# Side-chain changes in a nanobody against an anti-sigma factor antagonist

A histidine, whose ring can both form hydrogen bonds and lie against nonpolar side chains, sits at the end of a short helix in the anti-sigma factor antagonist from Sphaerisporangium. With a neighboring helix and a strand, it forms the site that a nanobody (VHH) addresses through its binding loops, CDR1 to CDR3. All structures and binding outcomes here come from computation, not from measurement.

Target sequence: MVYPARETGLEIQQRHVGACTVVEIAGELDMYAVPRLRATLDLALKARRPPCLVLDLGRAAFCDSLGLGLLVSTLNRVREAGGRLALVVGPGMISRLLAITNLDHHFETYATCEEAVAVVEAA

Starting nanobody: EVQLVESGGGVVQPGRSLRLSCAASGFKVSLYDMHWVRQAPGKGLEWIGNIMYFGKTHYNPSLKSLVTISRDDSTNTLYLQMNSLRAEDTAIYYCAKEALFVEDGIIYNYLDYWGKGTLVTVSS

Predicted structure:
Amino acid sequence: MVYPARETGLEIQQRHVGACTVVEIAGELDMYAVPRLRATLDLALKARRPPCLVLDLGRAAFCDSLGLGLLVSTLNRVREAGGRLALVVGPGMISRLLAITNLDHHFETYATCEEAVAVVEAA
Amino acid sequence: EVQLVESGGGVVQPGRSLRLSCAASGFKVSLYDMHWVRQAPGKGLEWIGNIMYFGKTHYNPSLKSLVTISRDDSTNTLYLQMNSLRAEDTAIYYCAKEALFVEDGIIYNYLDYWGKGTLVTVSS
């Protein structure tokens, strides 16, 4: 049984800005995206010590409970390594989801990637 | 072993200021969100505020102008500065550590360790 290559619109891009690793996510952060994003984050956490990580969710359209779990576990991994994690979150579903679940008080969030990098890198 | 020890309580006159300390051991205060909570005699718990691991603070709106939370990472100590104390600020003051983690796909969020508290009495 062979399925065609999945064309979901999911995009994960990684780049370095000074000491920070920026991971941009577009599309849906769900059970199909989580393994790819986890693998990217594993590499990002090893690339810098202590980790300086920005997750840009400004173009992410959706996030389910598995996606939220990955965000929480990533926060814990970054903190245990002595680093810092910031999220870029625009107005929309993800910011509302963080508020409904009371997770918005646990994440350092910014409206733009430029803001997030400036603050996290200074630390 | 995780331990939190509050200190700096005592009897203080109305209108004065007081700084409470919370000495932590068994973990680094810089890695967790830390909270101050108080309980007046015969009342329930009242959240005062927190300091997030990256240093941002949030306060109960009713107390915001009267309190400041800070942290010294080199001594692993959390502070609560209280100004313009009133009789209604008489309470046992606690510091507490936040836990946030994922286990078996479930996100857990609660205050997992508390100190024994320090009593502040505001009286003339």

Residues are numbered sequentially along each chain, without an antibody numbering scheme. In the starting complex, the histidine, target H106, is surrounded by binder M52, E98, L100 and N109. Each trial mutates the parent, meaning the best design so far, and is compared with it.

1. With E to D at position 98, the variant's predicted affinity for the target increases. In CDR3, the glutamate both hydrogen-bonds to target H106 and rests against it, whereas the aspartate keeps only the hydrogen bond. Being one methylene shorter, it may present the same carboxylate with less crowding or less loss of flexibility. This variant becomes the parent.

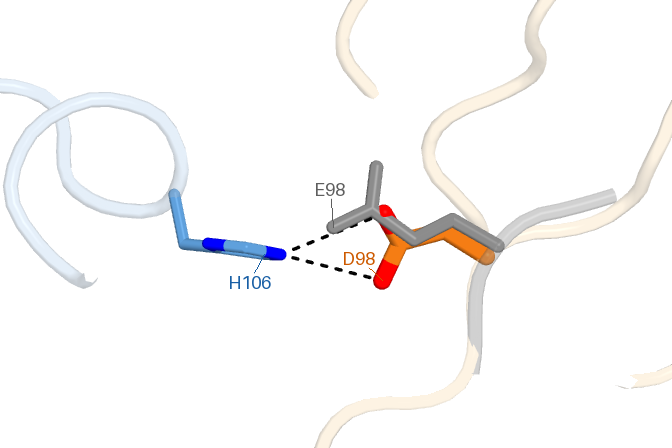
E to D at position 98 beside target H106, with the old side chain in gray, the new one in orange and the target in blue. Throughout, dashed lines are the polar contacts of just the one model drawn; some don't hold up in repeat predictions, and the text doesn't count them.

2. The double substitution of D to N at position 33 and L to Y at position 100 greatly reduces predicted affinity. In the parent, D33 of CDR1 only grazes target R79, H105 and H106, while L100 of CDR3 lies against target V72 and H106 and hydrogen-bonds through its backbone to target N76. The variant has no reliable binding pose, and this trial cannot divide the blame between the mutations. Neither is kept.

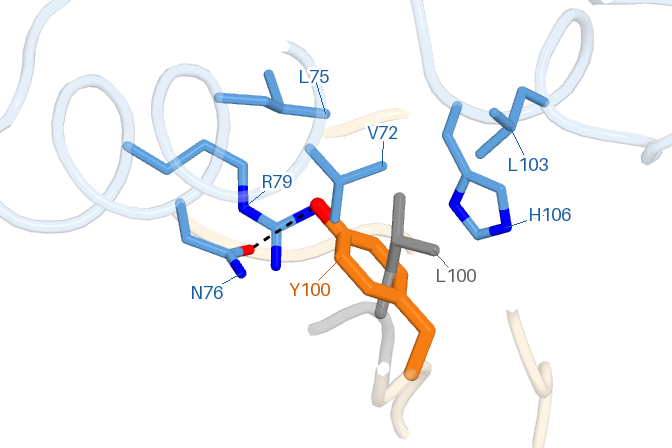
L to Y at position 100, with target V72, L75, N76, R79, L103 and H106.

3. In the presence of Y to E at position 53, modelled binding appears greatly diminished. This CDR2 tyrosine lies against target L75, R79 and R84 and hydrogen-bonds to the backbone of target L85. The glutamate variant cannot be placed with confidence. Although two arginines are close by, a negative charge seems a poor replacement for the ring and its hydroxyl. The parent stands.

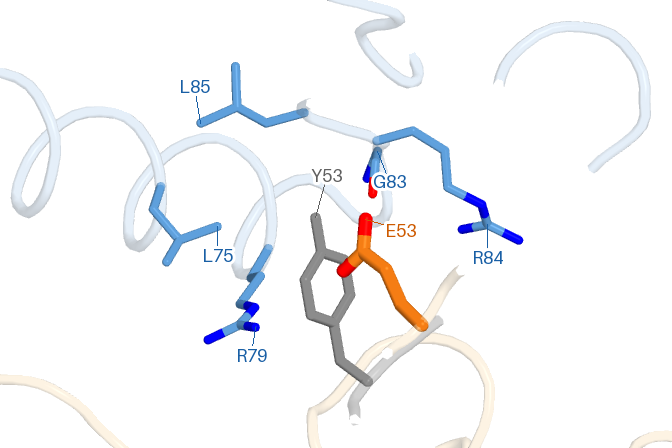
Y to E at position 53, with target L75, R79, G83, R84 and L85.

4. Calculations indicate that Y to L at position 53 strongly disfavors complex formation. No dependable pose emerges, so the leucine's contacts are unknown. Nonpolar character alone appears insufficient here, perhaps because leucine has neither a flat face for the target's arginines nor a polar tip to reach the backbone of target L85. The binder keeps Y53.

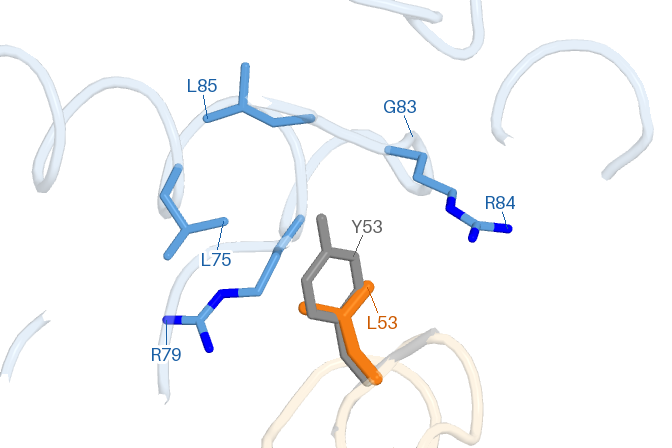
Y to L at position 53, overlaid on the parent's pose, with target L75, R79, R84 and L85.

5. With I to L at position 107, predicted affinity decreases. The CDR3 isoleucine covers a nonpolar patch made of target L68, G69, V72 and L103, but leucine reaches only V72 and L103. The two side chains are the same size, so the position of the branch probably determines the fit against this helix. Isoleucine stays.

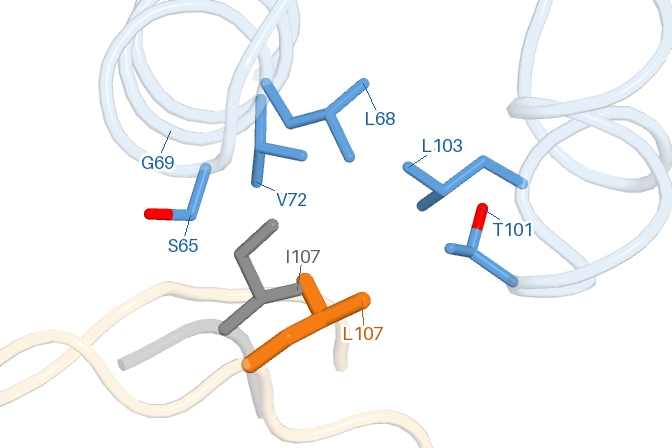
I to L at position 107, with target S65, L68, G69, V72, T101 and L103.

6. The D to G substitution at position 98 reduces predicted affinity. Glycine gives up the aspartate's hydrogen bond to target H106 and makes no lasting contact. Elsewhere, binder D33 gains a hydrogen bond to that histidine, and binder M52 and F54 meet target H105 and F107, respectively. These gains apparently do not make up for the missing carboxylate, and glycine may also loosen the loop. The parent retains D98.

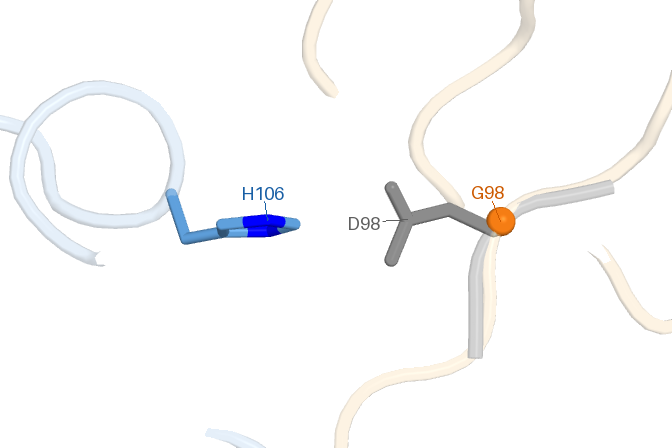
D to G at position 98, with target H106.

7. In the presence of Y to F at position 53, computed binding appears sharply diminished. The ring still meets target L75 and R79, but loses its contact with target R84 and the hydrogen bond to the backbone of target L85. The bond from binder D98 to target H106 also disappears, although binder L31 gains a backbone hydrogen bond to target R79 and binder N109 settles against target H106. Since only a hydroxyl is removed, that group likely anchors the ring and helps align the wider interface. The mutation is dropped.

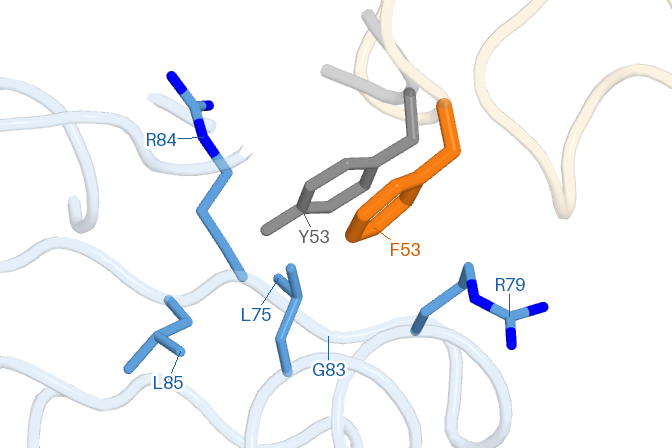
Y to F at position 53, with target L75, R79, G83, R84 and L85.

8. Calculations indicate that F to L at position 54 disfavors complex formation. At this CDR2 position, both side chains touch target R84 and E108. The variant even adds a salt bridge from binder D33 to target R79 and a contact from binder M52 to target H105, so the contacts do not explain the loss. A broad ring may simply cover the two long target side chains better. F54 remains in the parent.

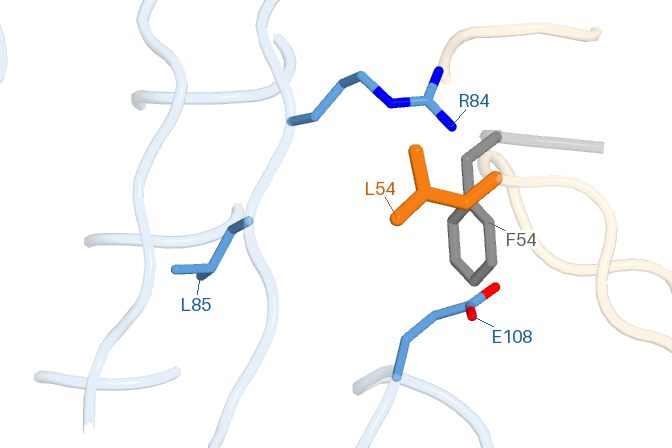
F to L at position 54, with target R84, L85 and E108.

9. With L to Y at position 100 alone, predicted affinity decreases steeply. Leucine fits between target V72 and H106 while its backbone bonds to target N76, whereas the tyrosine variant finds no reliable pose. The space is probably too tight for a long, rigid ring. This mutation is enough to account for the outcome of trial 2, which leaves the effect of asparagine at position 33 unknown. The parent is unchanged.

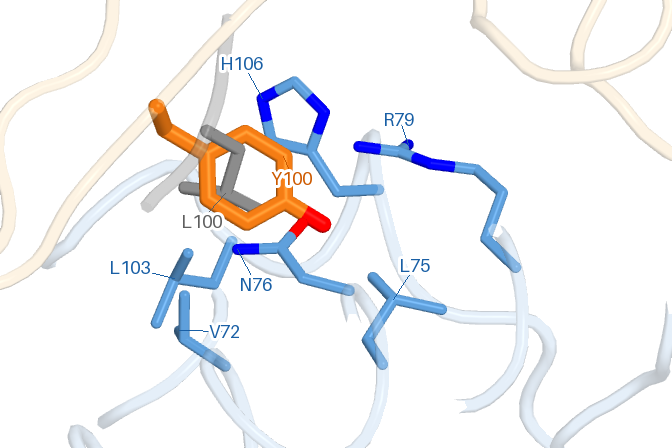
L to Y at position 100, with target V72, L75, N76, R79, L103 and H106.

10. The F to E substitution at position 54 greatly reduces predicted affinity. The parent's ring rests on target R84 and E108, and without it the binder's placement becomes uncertain. Glutamate could in principle pair with the arginine, but it removes the aromatic surface and may be repelled by target E108. It is not carried forward.

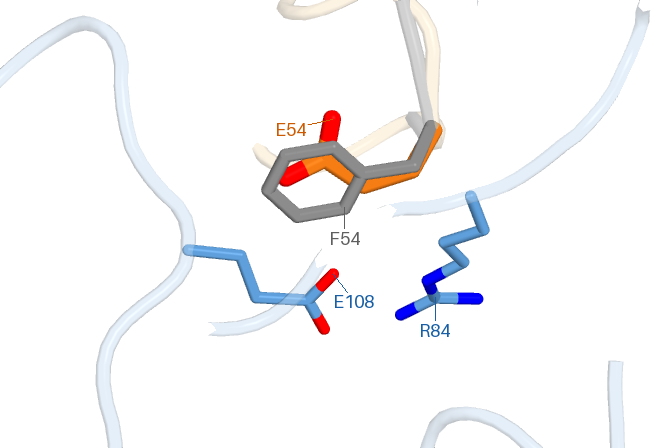
F to E at position 54, overlaid on the parent's pose, with target R84 and E108.

11. In the presence of L to Y at position 31 and H to R at position 58, modelled binding appears enhanced. In CDR1, the leucine only brushes target R79 and G82, whereas the tyrosine lies across target R79, E80 and G82 and bonds to R79 through its backbone. Its neighbor, binder Y32, gains a hydrogen bond to target E80. In CDR2, H58 has no persistent contact and R58 just reaches target H105. The contacts change most around position 31, but this trial isolates neither mutation. Both pass into the new parent.

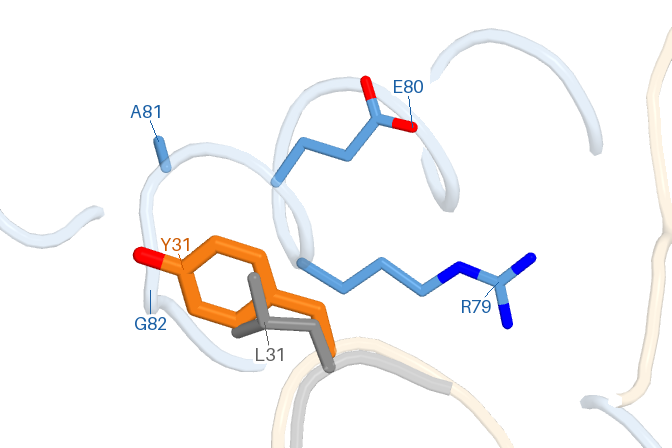
L to Y at position 31, with target R79, E80, A81 and G82.

12. Calculations indicate that F to P at position 101 strongly disfavors complex formation. Little direct contact is at stake, as the phenylalanine skims target V72 and N76 and the proline skims only N76. However, binder D98 loses its hydrogen bond to target H106. Proline restricts the backbone and lacks an amide hydrogen, so it may distort CDR3 beyond its own position. The parent stands.

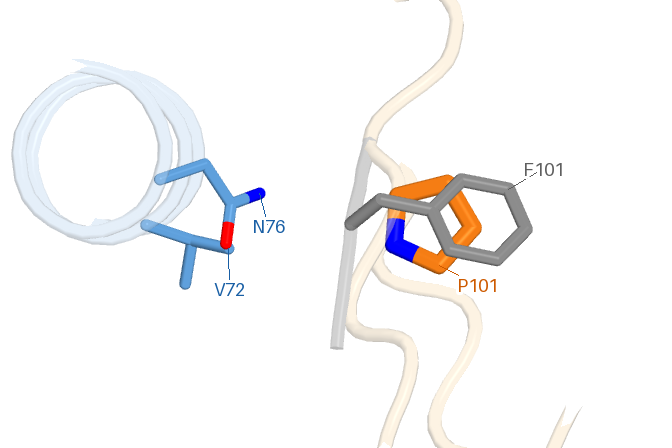
F to P at position 101, with target V72 and N76.

13. With M to A at position 52, predicted affinity increases. The CDR2 methionine leans on target H106, while alanine has no steady partner on the target. Nearby, binder F54 gains a contact with target F107. Removing a long, flexible side chain plausibly lets the loop seat more comfortably, even at the price of a contact. This variant becomes the parent.

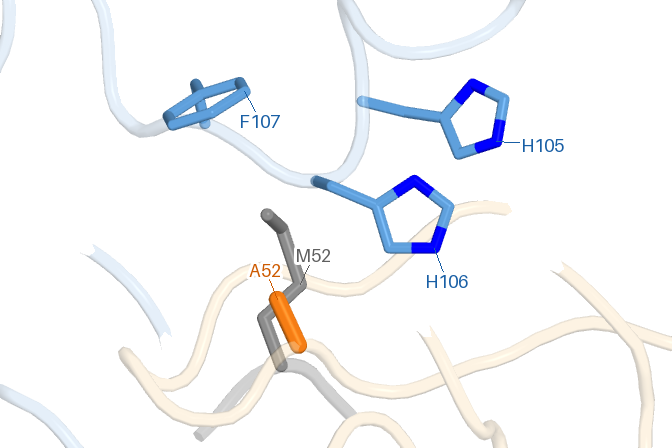
M to A at position 52, with target H105, H106 and F107.

14. The Y to L substitution at position 31 reduces predicted affinity. The tyrosine's packing against target R79, E80 and G82 gives way to glancing contact with R79 and G82. Because binder R58 stays in place, this reversal shows a contribution from the tyrosine itself, probably through covering the end of the target helix. The parent keeps Y31.

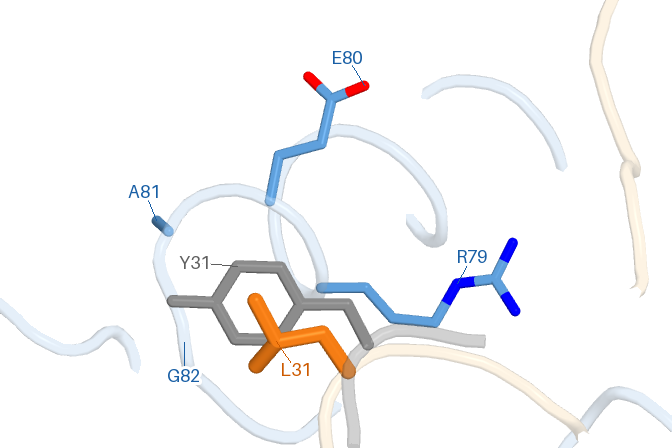
Y to L at position 31, with target R79, E80, A81 and G82.

15. In the presence of Y to K at position 31 and R to L at position 58, computed binding appears diminished. The lysine touches target E80 and hydrogen-bonds to its backbone, but lacks the tyrosine's contacts with target R79 and G82. At position 58, leucine rests against target H105, as the parent's arginine now does. Binder N109 also gains packing with target H106 and a hydrogen bond to the backbone of target N102. Loss of the ring would fit trial 14, though either mutation could contribute. Neither is kept.

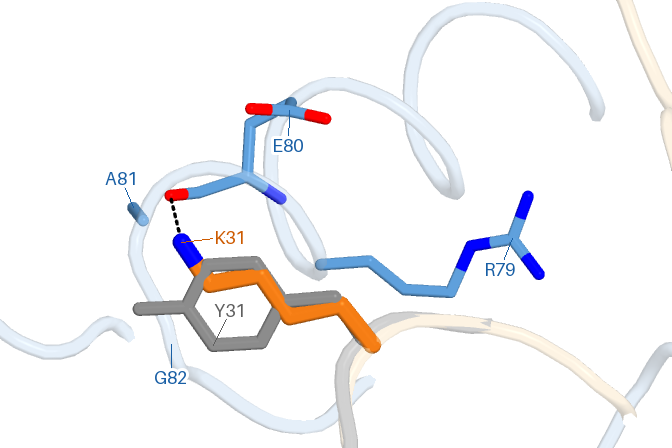
Y to K at position 31, with target R79, E80, A81 and G82.

16. Calculations indicate that D to Q at position 33 together with F to R at position 54 strongly disfavors complex formation. In the parent, D33 forms a salt bridge with target R79, and F54 lies against target R84, F107 and E108. The variant yields no trustworthy pose. Glutamine removes the bridging charge and arginine may be repelled by target R84, but the two effects cannot be separated. The parent is retained.

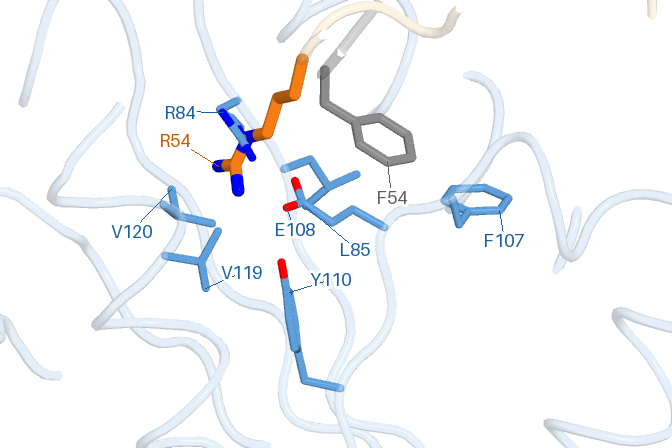
F to R at position 54, overlaid on the parent's pose, with target residues including R84, L85, F107 and E108.

The best design overall is the variant from trial 13, which is predicted to bind far better than the starting nanobody and has a confidently modelled interface. It carries L to Y at position 31, M to A at position 52, H to R at position 58 and E to D at position 98.

Final nanobody: EVQLVESGGGVVQPGRSLRLSCAASGFKVSYYDMHWVRQAPGKGLEWIGNIAYFGKTRYNPSLKSLVTISRDDSTNTLYLQMNSLRAEDTAIYYCAKDALFVEDGIIYNYLDYWGKGTLVTVSS

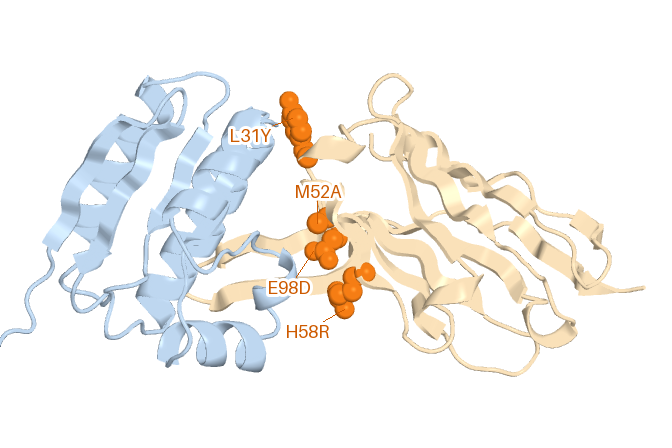
The whole final complex, with the target in pale blue, the binder in pale orange and the side chains that differ from the start as orange spheres.

Against this target, the predictions favor three aromatic side chains around the end of the helix and the adjoining strand. Binder Y53 needs its hydroxyl to bond to the backbone of target L85, binder F54 covers target R84, F107 and E108, and binder Y31 covers target R79, E80 and G82. Binder Y32 and D33 add polar links to target E80 and R79, and binder R58 meets target H105, although none of these three is tested alone.

Around target H106, the predictions favor a short acidic side chain at binder position 98, accompanied by a hydrogen bond from binder N109, and a small residue at position 52. On the nonpolar patch around target V72, they favor aliphatic side chains, with leucine at binder position 100 and isoleucine at 107 alongside binder V102. They disfavor exchanging the three rings for leucine, putting glutamate at position 53 or 54, enlarging position 100 to tyrosine, and introducing glycine at 98 or proline at 101, where the shape of CDR3 may matter as much as its contacts.